User: The target is a eukaryotic pyridine nucleotide-disulphide oxidoreductase dimerisation domain-containing protein.

Target sequence: MEYSDVSTTVFTPLEYGCVGYSEEAAVKKFGRENLKIFASEFTPLFWNFANRKGTCYAKLIVKKEDDVVIGFHYLGPDAAEVTQGFGVVIKLKAKKSDLDNVVGIHPSVAEEIVQMSTWK

Starting nanobody, numbered sequentially: QVKLEESGGGLVQAGGSLRLSCAASERPFRHSSDAWFRQAPGAEREFVAVIDTVFGEIYYADSVKGRFTISRDNAKVTVYLQMNNLKREDTAVYFCAVSNRFTLETRPEEYQYWGQGTQVTVSS

Expert: Every structure and binding outcome here is computed, not measured.

User: Would you expect E57Q+I58L+L104F+E110Q to help this nanobody engage the target?

Expert: No, it should hinder engagement. These swaps remove two negative charges and alter two hydrophobic side chains across CDR2 and CDR3. Neither the start nor the mutant is placed reliably on the target, so contacts cannot explain the loss.

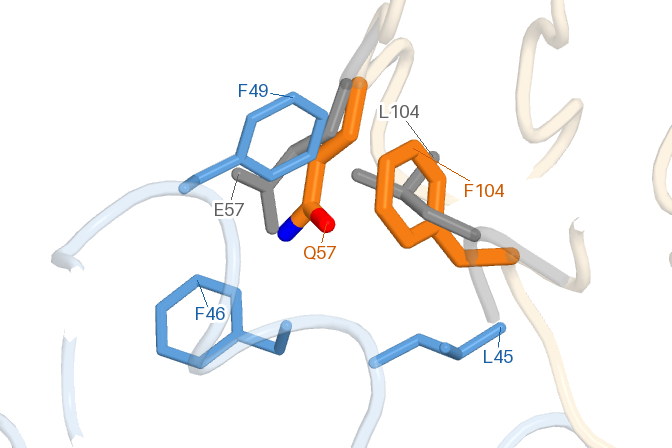
E57Q and L104F near target L45, F46 and F49, with the old binder laid onto the new pose, old side chains gray, new ones orange and target residues blue. These views use one predicted model apiece and draw its polar contacts as dashes; a bond that most other predictions lack is treated as absent in the text.

User: Rank R101L+F102W against the incumbent, still the starting design: which binds more strongly?

Expert: The incumbent is predicted to. Trading a positive charge for leucine and enlarging an aromatic ring makes CDR3 greasier, but yields no dependable pose.

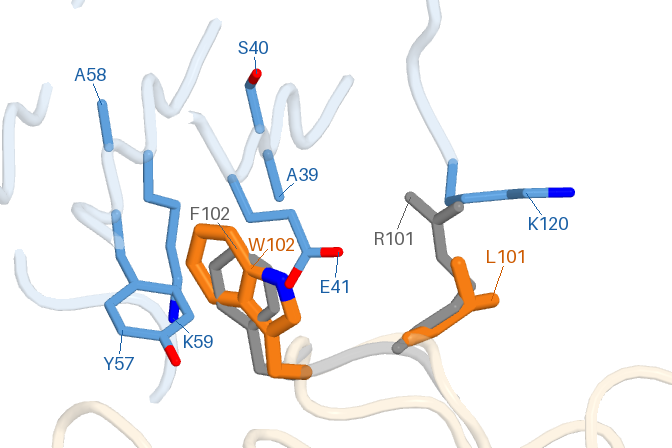
R101L and F102W near target A39, E41, Y57 and K59.

User: Should F55N+R101L be considered a gain-of-binding mutant?

Expert: No, it is predicted to lose binding. A CDR2 ring becomes a small amide alongside the same CDR3 leucine, and the placement remains uncertain.

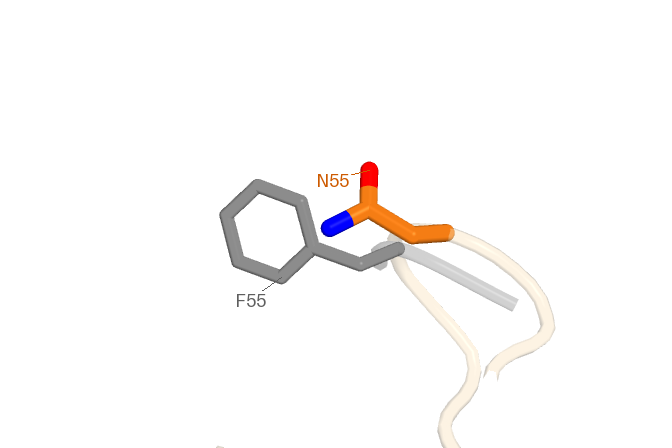
F55N, with the old binder laid onto the new pose and no target residue close enough to draw.

User: Would Y59R+L104I help engagement?

Expert: No, it should hinder it. CDR2 exchanges a ring for a positive charge and CDR3 gets a differently branched side chain, with no trustworthy contacts to compare.

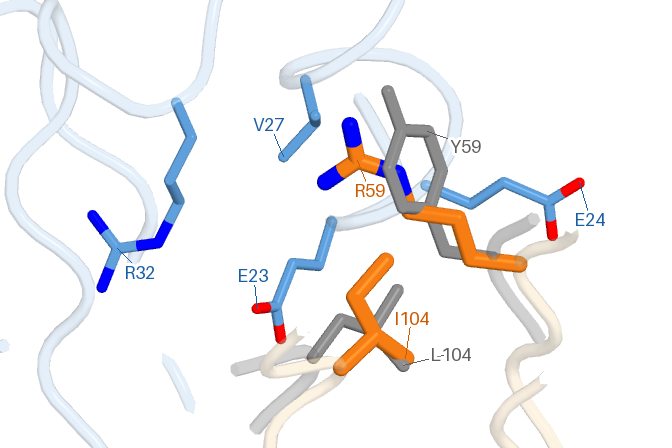
Y59R and L104I near target E23, E24, V27 and R32.

User: Which ranks higher, F102Y+L104F or the incumbent?

Expert: The incumbent appears to bind more strongly. An added hydroxyl and another ring in CDR3 leave the binding site unresolved.

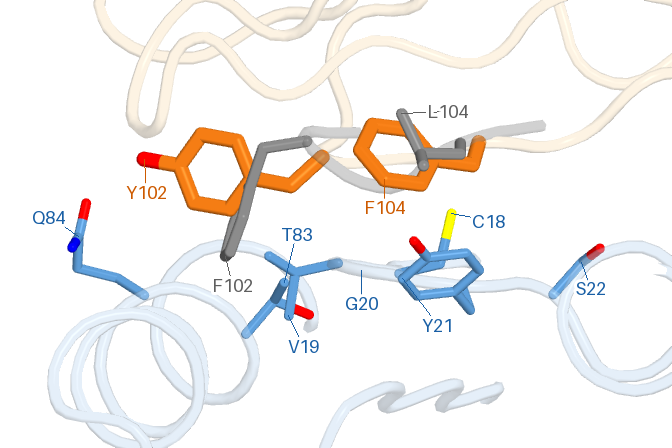
F102Y and L104F near target Y21, S22, T83 and Q84, with the old binder laid onto the new pose.

User: Does L104Y+E105I count as a gain of binding?

Expert: No, the prediction is a loss. CDR3 gains a ring and trades an acid for a hydrophobic group, but again the model cannot place it with confidence.

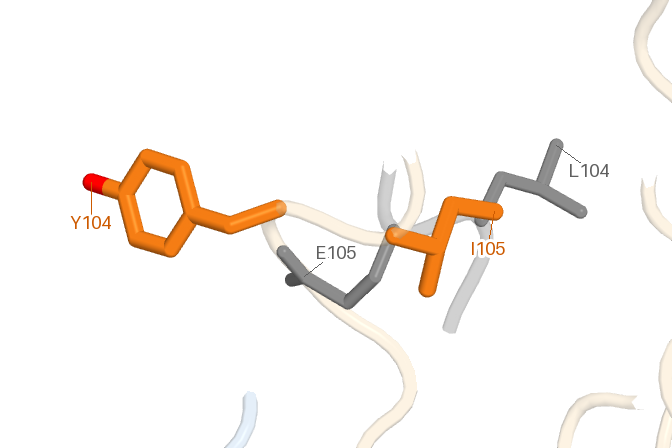
L104Y and E105I, with the old binder laid onto the new pose and no target residue close enough to draw.

User: Would you expect H31R+R101N+E105L+T106Q to help?

Expert: Yes, it should help greatly, and a well-defined pose emerges. In CDR1, the new R31 forms a salt bridge with target E41 and lies against target Y57. The CDR3 swaps only graze the target: N101 at A39 and K120, L105 at R32 and K120, and Q106 at V27 and R32.

Arginine's reach and stable positive charge plausibly suit that acid better than histidine does, though the four swaps share the credit. This mutant becomes the incumbent.

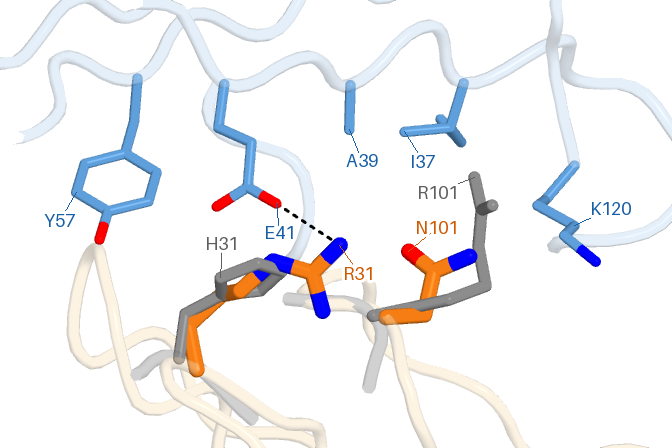
H31R and R101N near target I37, A39, E41, Y57 and K120.

User: How does R30I+F55W rank against this incumbent?

Expert: The incumbent is predicted to bind far more strongly, and the mutant has no reliable pose. Binder R30 makes a salt bridge to target E41 and a hydrogen bond to target T55, and isoleucine can do neither. Binder F55 nestles among target Y16, Y57, K59, H73 and Y74, where tryptophan may be too bulky. Either swap could be responsible.

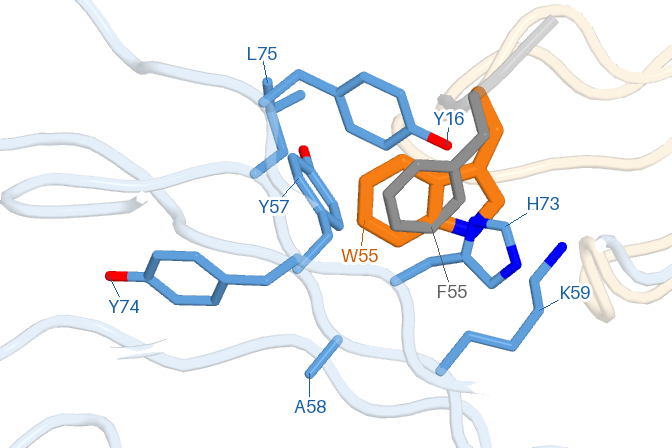
F55W near target Y16, Y57, K59, H73 and Y74, with the mutant laid onto the earlier pose.

User: Is D52E+S99G a gain-of-binding mutant?

Expert: Yes, it is predicted to gain binding. The longer acid at CDR2 position 52 keeps the salt bridge to target K59, while CDR3 position 99 has no consistent target contact either way. Elsewhere, binder F102 now leans on target K59, and binder R30 loses its hydrogen bond to target T55.

Glycine might let the loop settle differently, but the contacts give no clear explanation. Both swaps carry forward.

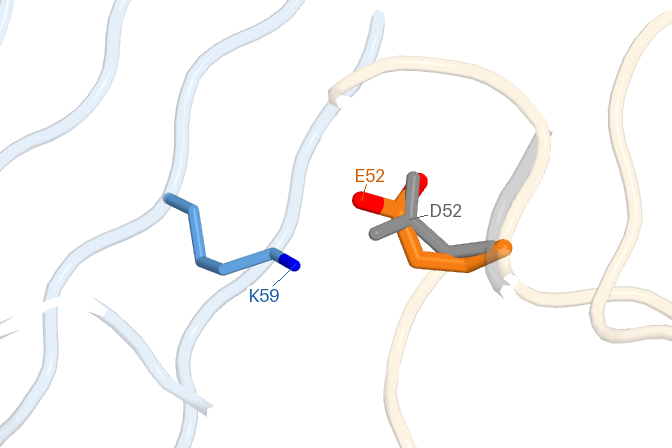
D52E beside target K59.

User: Should T103Y+Q112D help the nanobody engage?

Expert: Yes, it should. In CDR3, T103 touches only target I37. Tyrosine spreads across target E23, I37, A39 and K120 and hydrogen-bonds to the backbone of I37 and A39, so its length and hydroxyl seem well matched to this strand. Position 112 makes no lasting target contact before or after, though an indirect contribution is possible.

Binder R30 also gains a hydrogen bond to target Y57, binder Y59 meets target E24, and binder L105 settles against target R32. Binder E52 loses its salt bridge to target K59. This is the new incumbent.

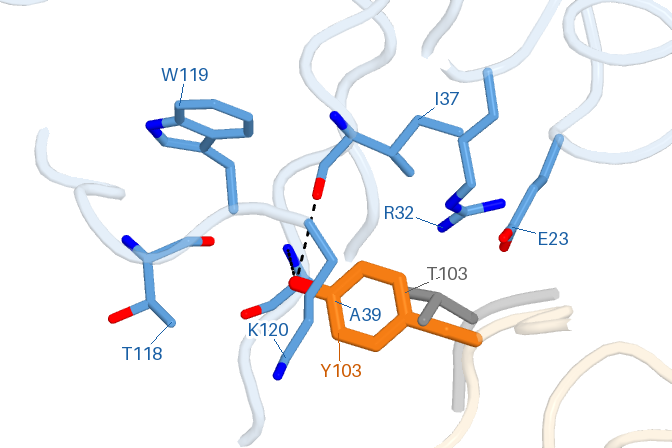
T103Y near target E23, I37, A39 and K120.

User: Which binds more strongly, E57D+L104Y or the incumbent?

Expert: The incumbent, by a wide predicted margin, and the mutant's placement becomes uncertain. Binder E57 hydrogen-bonds to target S22 and the backbone of target E23, and forms a salt bridge with target K59. Aspartate may be too short to span these. Binder L104 rests against target E23 and E24, with a backbone hydrogen bond to E23 that a bulkier tyrosine could disturb.

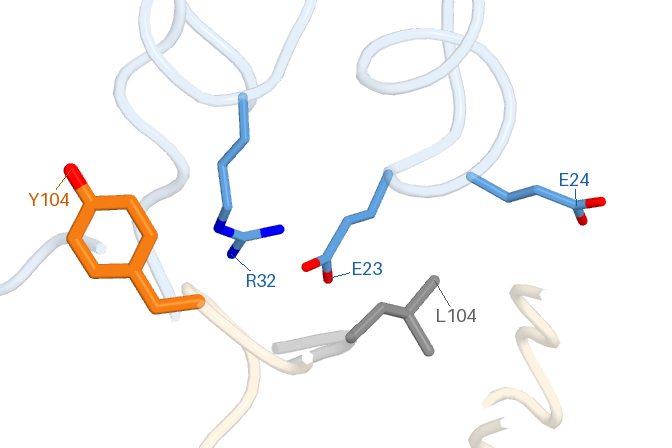
L104Y near target E23, E24 and R32, with the mutant laid onto the earlier pose.

User: Should R30K+I58P be considered a gain of binding?

Expert: No, a large loss is predicted, with no dependable pose. Lysine keeps the charge but lacks the branched head with which binder R30 reaches target E41, T55 and Y57. Binder I58 only brushes target E24, yet proline could distort the CDR2 backbone. The two effects cannot be separated.

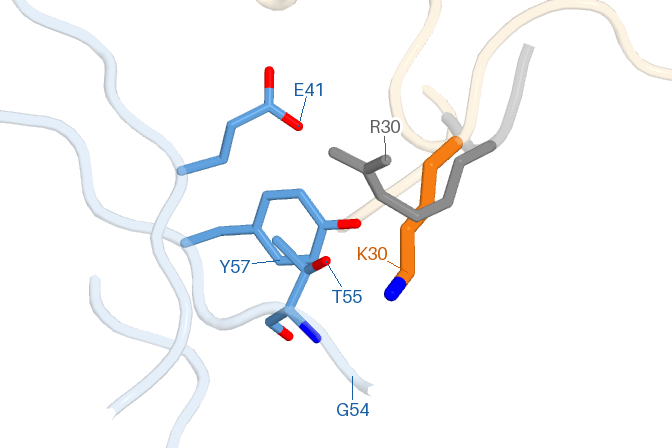
R30K near target E41, T55 and Y57, with the mutant laid onto the earlier pose.

User: Would you expect R31H+Y103T to help?

Expert: No, restoring these two starting residues should hinder engagement. H31 still touches target E41 and Y57 but forms no salt bridge, and T103 keeps only its contact with target I37.

Binder E52 regains its bridge to target K59, but three other links go: binder R30 to target Y57, binder L105 to target R32, and binder E110's salt bridge to target K120. This supports the arginine and tyrosine as a pair, without showing which matters more.

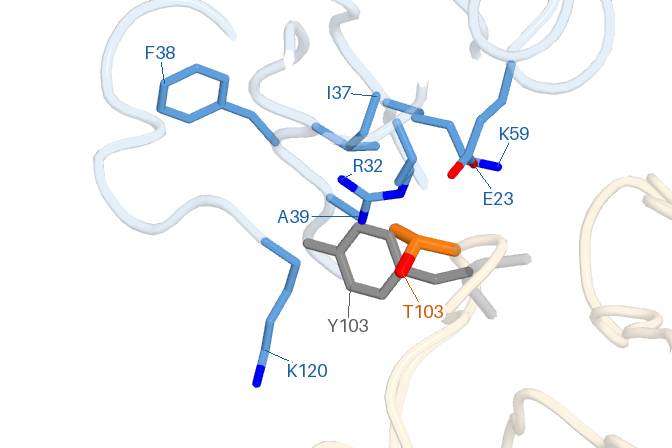
Y103T near target E23, I37, A39 and K120.

User: Rank R30H+Y103K against the incumbent.

Expert: The incumbent appears far stronger. H30 keeps a hydrogen bond to target Y57 but gives up arginine's links to target E41 and T55. K103 still touches target I37 and A39 and hydrogen-bonds to the backbone of target I37, W119 and K120, but it brings a positive charge close to target R32.

Binder L105 and E110 also lose their contacts with target K120. Lost salt bridges and charge repulsion probably outweigh the new hydrogen bonds.

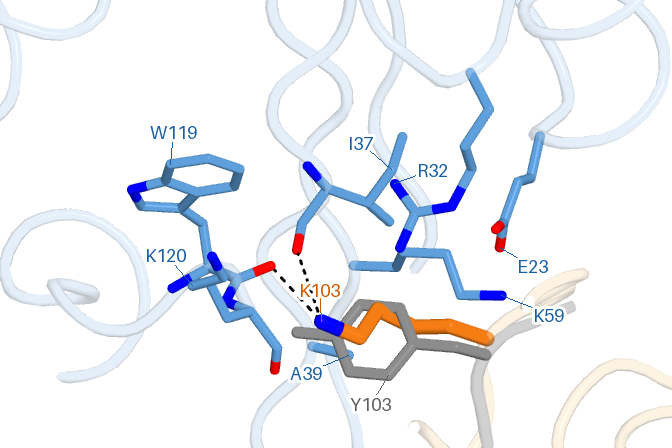
Y103K near target R32, I37, A39, W119 and K120.

User: Is E57Q+I58K a gain-of-binding mutant?

Expert: No, it is predicted to lose binding. Glutamine removes the like-charge pairing of binder E57 with target E23 and hydrogen-bonds to target K59 and H73. However, it gives up the K59 salt bridge and the hold on target S22 and E23, which seem worth more than the relief from repulsion.

K58 just skims target E24, as isoleucine does, and binder R30 loses its hydrogen bond to target Y57.

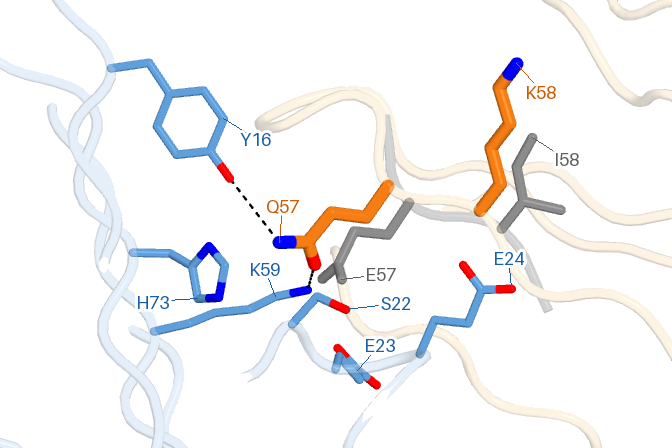
E57Q and I58K near target S22, E23, E24, K59 and H73.

User: Would R31N+Y59V help engagement?

Expert: No, it should hinder it severely. N31 stays against target Y57 but offers target E41 only a hydrogen bond in place of a salt bridge. Binder Y59 covers target E24, V27 and K28 on a helix, whereas the smaller valine reaches only V27.

Binder E52 recovers its bridge to target K59, but binder R30 loses its bond to target Y57, and binder Y103 loses touch with target E23 and the A39 backbone. The shorter side chains appear to loosen the wider interface.

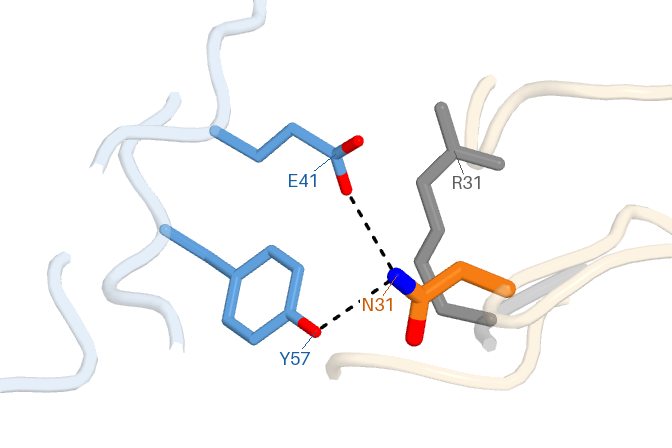
R31N beside target E41 and Y57.

User: Which is stronger, E57F+I58N or the incumbent?

Expert: The incumbent is predicted to be much stronger, and the mutant cannot be placed reliably. Phenylalanine cannot reproduce binder E57's polar bonds to target S22, E23 and K59. Binder I58 has little target contact to lose, although asparagine could affect the loop's shape.

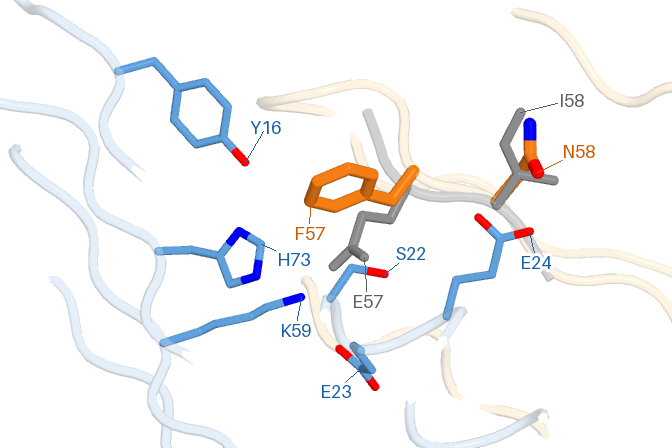
E57F and I58N near target S22, E23, E24 and K59, with the mutant laid onto the earlier pose.

User: Which design is best overall, and what does this target want?

Expert: The best combines H31R+R101N+E105L+T106Q, D52E+S99G and T103Y+Q112D. It has a confidently modelled interface and is predicted to bind far better than the start.

Final sequence: QVKLEESGGGLVQAGGSLRLSCAASERPFRRSSDAWFRQAPGAEREFVAVIETVFGEIYYADSVKGRFTISRDNAKVTVYLQMNNLKREDTAVYFCAVGNNFYLLQRPEEYDYWGQGTQVTVSS

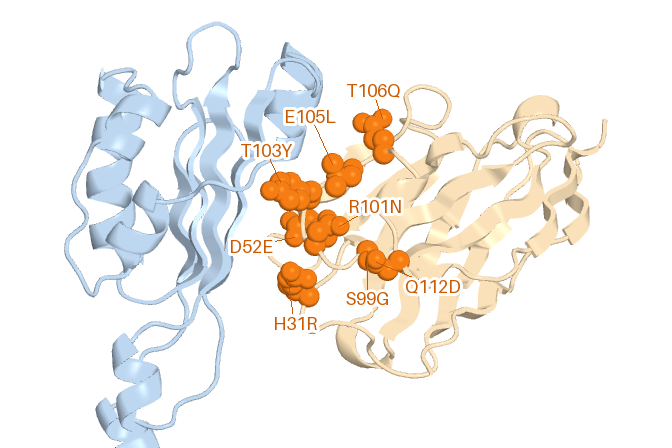
The final complex, with the target pale blue, the binder pale orange and side chains that differ from the start as orange spheres.

The predictions favor arginines at binder positions 30 and 31, both pairing with target E41 beside target Y57. In CDR2, they favor V54 against target Y57, phenylalanine at 55 in the largely aromatic patch around target Y16 and Y74, glutamate at 57 spanning target S22 and K59, and tyrosine at 59 along the target helix.

In CDR3, they favor F102 over target A39, S40, Y57 and K59, and tyrosine at 103 bonding to the backbone of target I37 and A39. Leucines at 104 and 105 cover target E23/E24 and R32/K120 respectively, and E110 pairs with target K120.

They disfavor replacing either arginine, shortening or neutralizing E57, enlarging F55 or L104, shrinking Y59 or Y103, and placing a positive charge at 103 near target R32. Every mutant carries several swaps, so these preferences for individual positions remain inferences.